# Nanobody variants against a Streptomycetaceae terminase

Target, a Streptomycetaceae terminase (possibly one domain of it): MDFADEIAALGNSGRGIWDSVTADYDLSHFELRQLLEIARCADTLDALDADVRENGVMRDNKPNPATVEARQTRIVFARLCAALALPDLDEDEDAPPRYQRLGTRGPYRLVSEGK

Starting nanobody, numbered sequentially along the chain: QVQLQESGGGLVQPGGSLRLSCAASGFSIYYFTMHWVRQAPEKGLEWVSTIEILGDETYYKDSVKGRFTVSRDNAKNTLYLQMNSLKPEDAAQYYCRKKLYSLLRGPASRLKNSYRGQGTQVTVSS

This is the structural model for those sequences.
């Protein structure tokens, strides 16, 4: 198994991402590696968000470092998702209107703008 | 096991309201873009509303903007669609869908299946 140990190490959120994406798509080995990093990122976000919930945004009268790291990890998560480049196969005749695209462009604008 | 289960549809008079729910299991809706789509008889699927990955940014089809509100409760892992001022043209089978955030597209040939529950029927009649 190319990824058996890594999949087994995933937490609930990471495993949910892995299972749901691999059920939807036939991914190449490289794309599966990318997906694994996305899944790990979600598990990291869960841990950081749990720290902030338990300890608050301030710890010992200083900003909680988990807050800063969570923000950075969300940026990485979004970049990894965009880099995976999975197709949007909903061929809806009423795709999100073009004017929803007028005010924004970027790799993190979603399927509603960039089908 | 990845599942989406829609509920909350029903019969309502024009101008009435309904709240649809989409309960997700096997994945966290926080890490996916979630959509509401609908299908009327003899018509294709129509996009209705979107709530973005990792946040609360929302988008709506023009014909429902101001009347419909999409939201999610991450603790309950449930997506909602509040529908107000319902019109006969809103009558349809409503489905929720998940998408991993992907702005850049590859060939469609790699898709196996799209997750979809049975949907929930919205009927608007006078």
């Amino acid at each position: 198994m190319d990824f058996a140990d890594e999949i087994a190490a995933l937490g609930n959120s990471g495993r949910g991402i892995w299972d749901s994406v691999t059920a939807d798509y036939d991914l190449s080995h490289f794309e599966l590696r990318q997906l694994l990093e996305i899944a790990r990122c979600a598990d990291t976000l869960d841990a950081l968000d749990a720290d902030v919930r338990e300890n608050g945004v301030m710890r010992d009268n200083k900003p909680n470092p988990a807050t800063v790291e969570a923000r950075q990890t969300r940026i990485v998560f979004a970049r990894l998702c965009a880099a995976l480049a999975l197709p949007d196969l909903d061929e809806d005749e009423d795709a999100p209107p073009r004017y929803q695209r007028l005010g924004t462009r970027g790799p993190y604008r979603l399927v509603s703008e960039g089908k | 096991q990845v599942q989406l289960q829609e509920s909350g549809g029903g019969l309502v008079q024009p101008g009435g309201s309904l709240r649809l729910s989409c309960a997700a299991s096997g994945f966290s809706i926080y890490y996916f873009t979630m959509h509401w789509v609908r299908q009327a008889p003899e018509k294709g699927l129509e996009w209705v509303s979107t709530i973005e990955i990792l946040g609360d940014e929302t988008y709506y089809k023009d014909s429902v903007k101001g009347r419909f509100t999409v939201s999610r409760d991450n603790a309950k892992n449930t997506l909602y669609l509040q529908m107000n001022s319902l019109k006969p043209e809103d009558a349809a089978q409503y489905y929720c869908r998940k998408k991993l955030y992907s702005l850049l597209r590859g060939p469609a040939s790699r898709l196996k299946n799209s997750y979809r529950g049975q949907g929930t029927q919205v009927t608007v009649s006078s």

All structures and changes in binding described here are computed predictions, not measurements.

## Y101->S

What happens when Y101, in the binder's CDR3 loop, becomes serine? Predicted binding stays about the same. The tyrosine lies against target C81, Y108 and L110 and hydrogen-bonds to the Y108 backbone. Serine, in a shifted pose, keeps only C81, suggesting that the ring's other contacts are dispensable. The starting nanobody remains the template, the best design so far, on which each new swap is made.

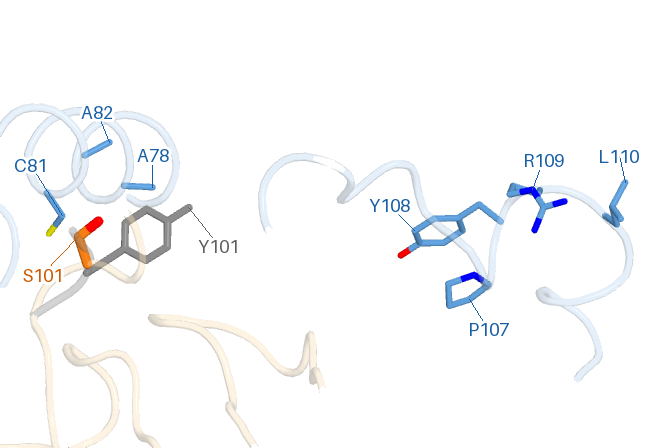
Y101->S near target C81, Y108 and L110, with the old side chain gray, the new one orange and target residues blue. Dashes in these pictures mark polar contacts in a single prediction; a bond that most other predictions lack is treated as absent in the text.

## E52->S

How does the binder fare with serine for E52 in CDR2? This swap is expected to hurt. The glutamate has no stable contact with the target, yet without it the binder cannot be placed reliably. The contacts do not explain the loss, and E52 stays.

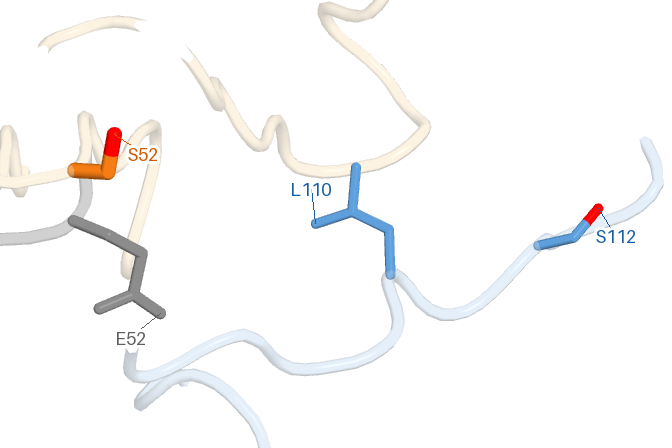
E52->S with target L110 and S112.

## L54->D and L100->F

What if binder L54 in CDR2 becomes aspartate while L100 in CDR3 becomes phenylalanine? Together they are expected to hurt. In the template, L54 rests on target R74 and F77, and L100 on target V21 and C81; the new design has no dependable bound structure. A charge beside an aromatic ring or crowding by phenylalanine could be responsible, but the effects cannot be separated. Neither swap is kept.

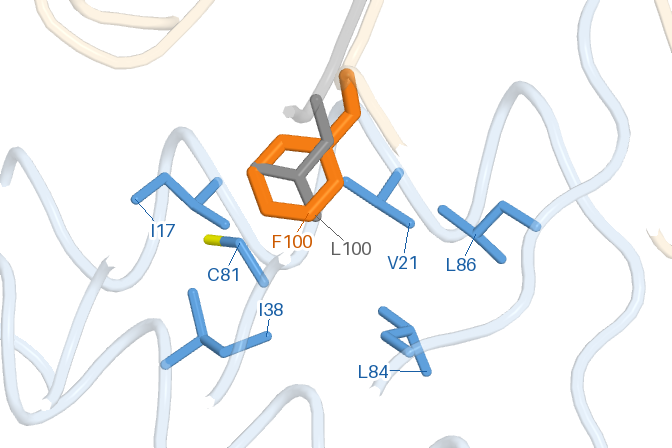
L100->F among target V21, I38, C81 and L86.

## I53->L and L104->G

What comes of pairing I53->L in the binder's CDR2 with L104->G in CDR3? The pair is expected to help. Position 53 keeps target F77 but loses L110, while position 104 goes from resting on target A85 to grazing A85 through D88. As the pose moves, binder R97 gains a salt bridge to target D94, and binder K99 loses one to D90. Glycine's flexibility may let the loop settle differently, though neither swap can be credited alone. This design becomes the template.

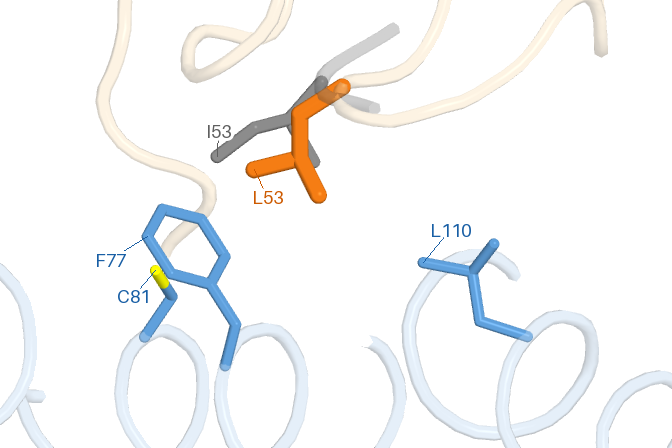
I53->L beside target F77, C81 and L110.

## L100->N and Y101->E

Suppose binder L100 becomes asparagine and Y101 glutamate: what follows? The combination is expected to hurt badly. In the current template, L100 meets target V21, I38 and C81, while Y101 contacts target G106 and P107. With both swapped, no trustworthy pose emerges. A polar amide probably suits the leucine's hydrophobic patch poorly, although the new charge may also contribute. The template stands.

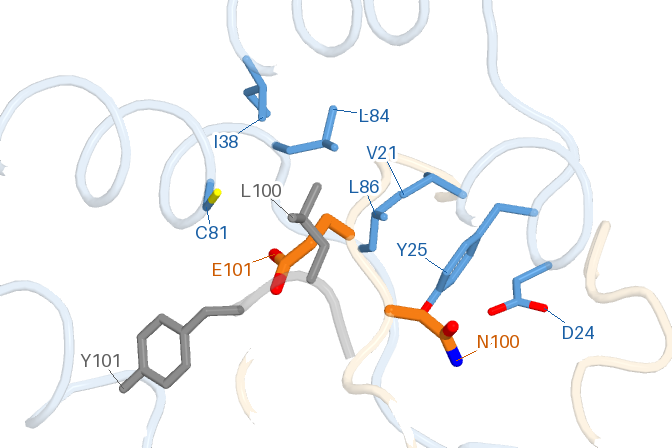
L100->N and Y101->E, laid onto the earlier design's pose, near target V21, I38 and C81.

## L103->G

Does replacing binder L103 in CDR3 with glycine matter? Little change in binding is expected. Leucine touches target A82 and P107, whereas glycine only brushes T104. The pose adjusts, and binder R97 trades its salt bridge with target D94 for one with D90. The leucine seems to add little, but with no clear gain from the swap it stays.

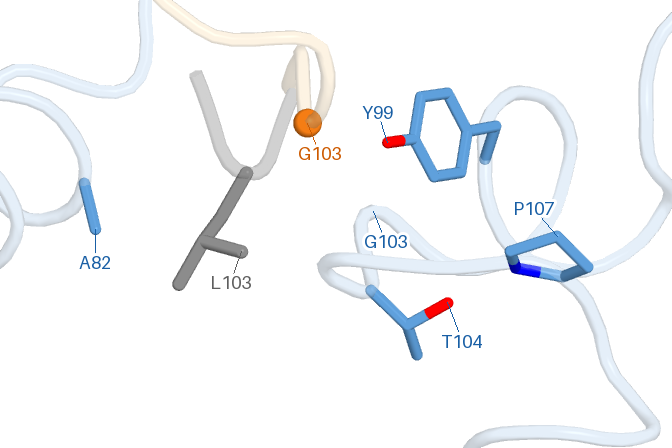
L103->G with target A82, T104 and P107.

## Y30->D

What does aspartate do in place of Y30 in the binder's CDR1? It is expected to hurt. Tyrosine hydrogen-bonds to target R74, while aspartate finds no lasting partner in the shifted pose. Its charge could complement arginine, but the shorter side chain probably lacks the reach. The template keeps Y30.

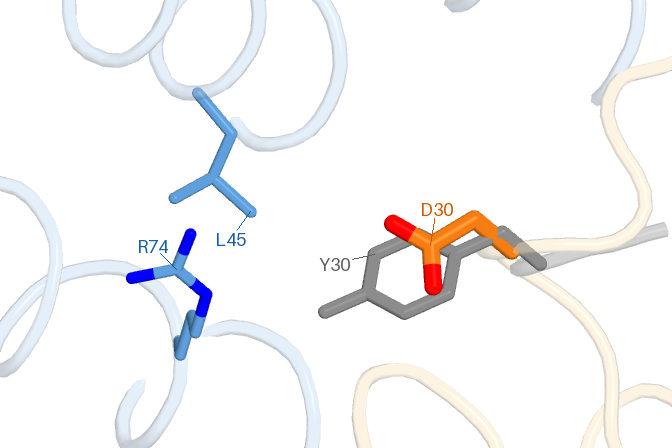
Y30->D near target L45 and R74.

## Y31->A

And if binder Y31, also in CDR1, becomes alanine? Expect this one to hurt a great deal. The tyrosine nestles among target S13, I17, A42, L45 and F77, hydrogen-bonding to D46 and the A42 backbone. Alanine offers neither a ring nor a hydroxyl, and the binder's placement becomes uncertain. Y31 looks like an anchor and is retained.

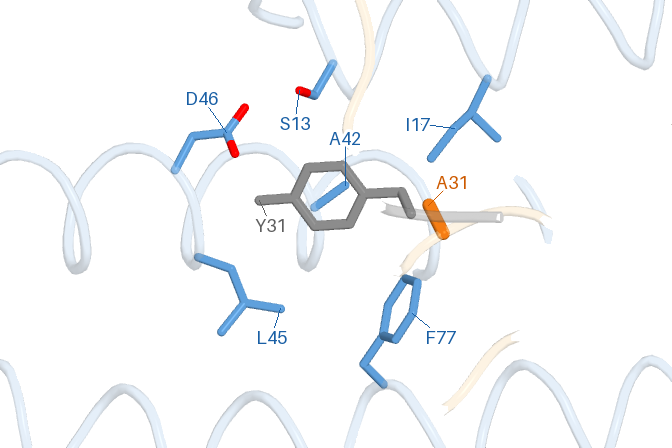
Y31->A among target I17, A42, L45, D46 and F77.

## L54->W

How does tryptophan compare with leucine at binder position 54? The swap is expected to help. Tryptophan keeps the contacts with target R74 and F77 and extends to target L45. In the adjusted pose, binder L53 and Y101 both reach target A78, although the salt bridge from binder R97 to target D94 goes. The broad ring plausibly covers this largely nonpolar helical surface more fully. W54 joins the template.

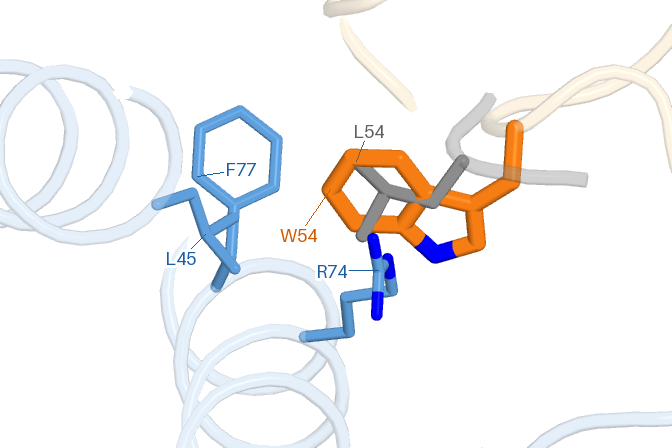
L54->W beside target L45, R74 and F77.

## Y115->T

What is the effect of threonine for Y115, at the end of the binder's CDR3? Threonine is expected to help. Where tyrosine only skims target D24, threonine hydrogen-bonds to it through both backbone and side chain. The pose shifts, and binder K98 gains a hydrogen bond to target S20. A hydroxyl close to the backbone appears better placed for this carboxylate, and the swap is carried forward.

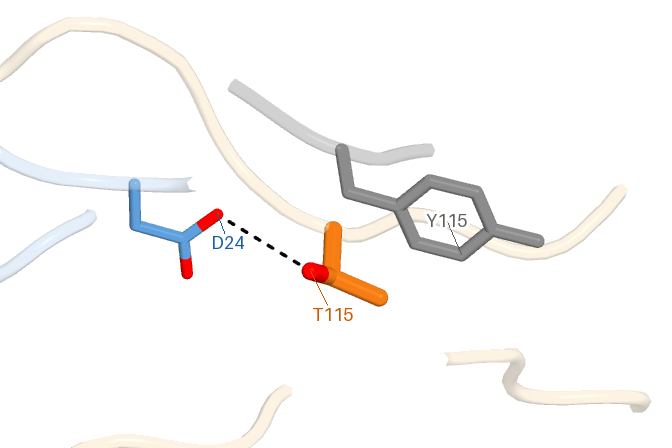
Y115->T with target D24.

## G106->F

What if binder G106 in CDR3 becomes phenylalanine? The change is expected to hurt. Glycine makes only glancing contact with target A85 and P87, while phenylalanine settles against L86 and P87 in a shifted pose. That added contact does not explain the result; perhaps the loop needs glycine's backbone freedom. G106 stays.

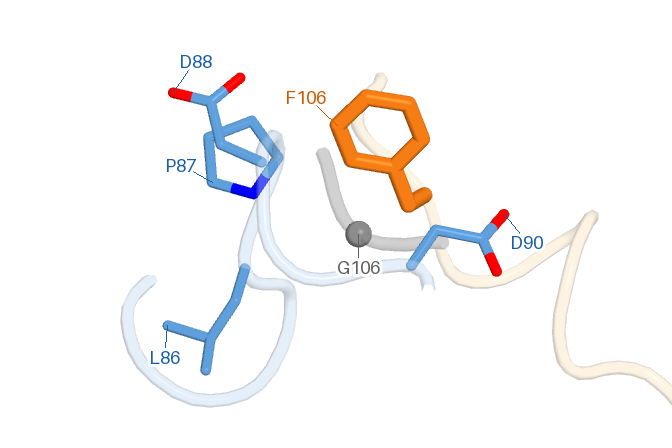
G106->F near target L86, P87 and D88, with the old binder laid onto the new pose.

## L103->Y

How does tyrosine do at binder position 103? Predicted binding is essentially unchanged. Like leucine, it touches target A82, and as the pose moves it also reaches target R101. The extra contact brings no evident benefit, so the template is left as it is.

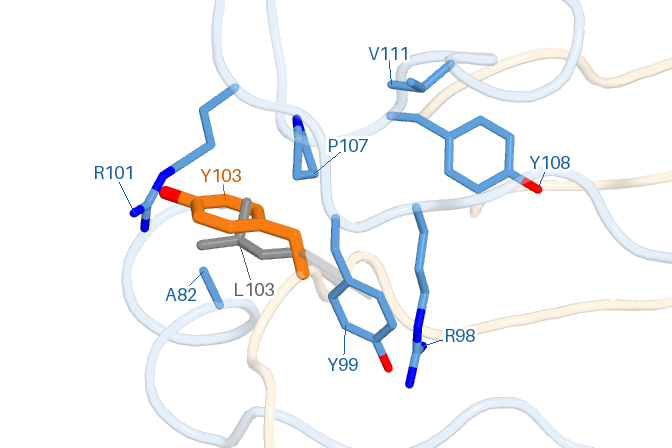
L103->Y with target A82, R101 and P107.

## L103->F

What about phenylalanine at the same binder position? It is expected neither to help nor to hurt. The side chain leaves target A82 for T104 and R105. With glycine, tyrosine and phenylalanine each roughly matching leucine, this position seems to have no essential partner. L103 remains.

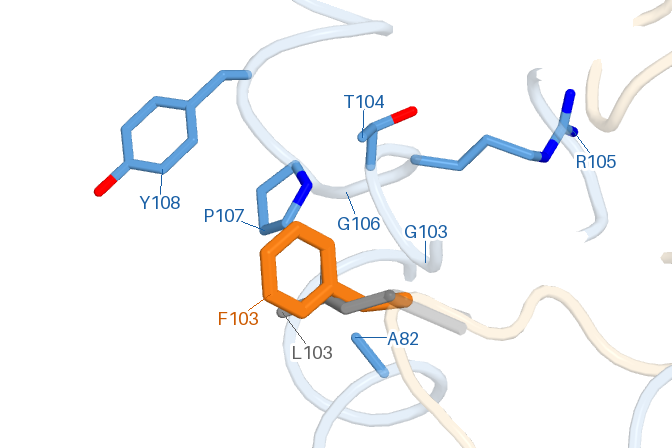
L103->F near target A82, T104 and R105.

## Y31->R

What happens with arginine in place of binder Y31? This swap is expected to hurt severely. Tyrosine fits among target I17, A42, L45 and F77 and bonds to D46, whereas the arginine design yields no reliable complex. Since alanine also fares poorly, the site probably favors a hydroxyl-bearing ring, for which length and positive charge are no substitute. Y31 is kept.

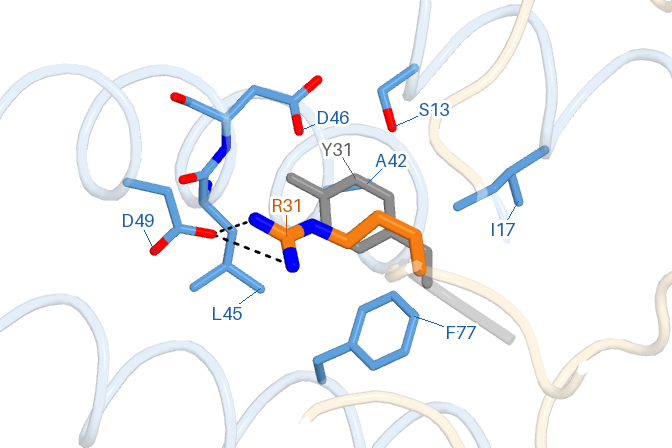
Y31->R among target I17, A42, D46, D49 and F77.

## L100->V

How does the binder respond to valine for L100? The swap is expected to be about neutral. Both side chains contact target C81 and L86. In the shifted pose, binder E57 and K99 gain salt bridges to target R109 and D90 respectively, while binder K98 loses its hydrogen bond to target S20. A smaller aliphatic residue apparently suffices, but the template keeps leucine.

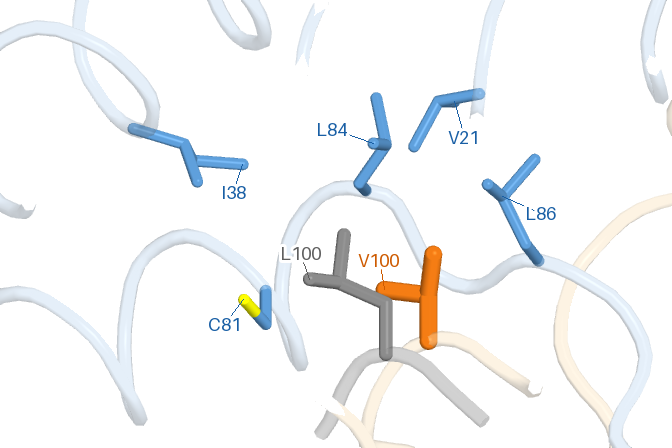
L100->V among target V21, C81 and L86.

## I53->L, L54->W, L104->G and Y115->T

The best design overall combines these swaps and is predicted to bind far better than the start, with a confidently modelled interface.

Its sequence: QVQLQESGGGLVQPGGSLRLSCAASGFSIYYFTMHWVRQAPEKGLEWVSTIELWGDETYYKDSVKGRFTVSRDNAKNTLYLQMNSLKPEDAAQYYCRKKLYSLGRGPASRLKNSTRGQGTQVTVSS

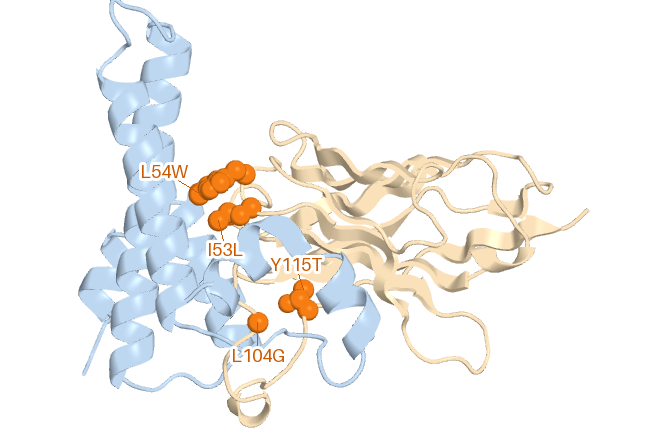
The whole final complex, with the target pale blue, the binder pale orange and side chains that differ from the start as orange spheres.

Against this target's helices, the predictions favor aromatic binder residues: Y31 between target I17, A42 and F77 with its hydroxyl at D46, Y30 reaching target R74, and W54 covering target L45 and F77. They favor leucine or valine at binder position 100, beside target C81 and L86, and a small polar threonine at 115 for target D24. Binder L53 and G104 are supported only as a pair.

Binder K98, K99, R110 and K112 form modelled salt bridges with target D24, D88, E31 and D26 respectively, suggesting that positive charge suits those positions, though no swap tests them. Binder position 103 is permissive, and 101 accepts serine.

The predictions argue against replacing binder Y31, shortening Y30 to aspartate, exchanging E52 for serine or putting a bulky ring at G106. They also disfavor L54->D with L100->F, and especially L100->N with Y101->E.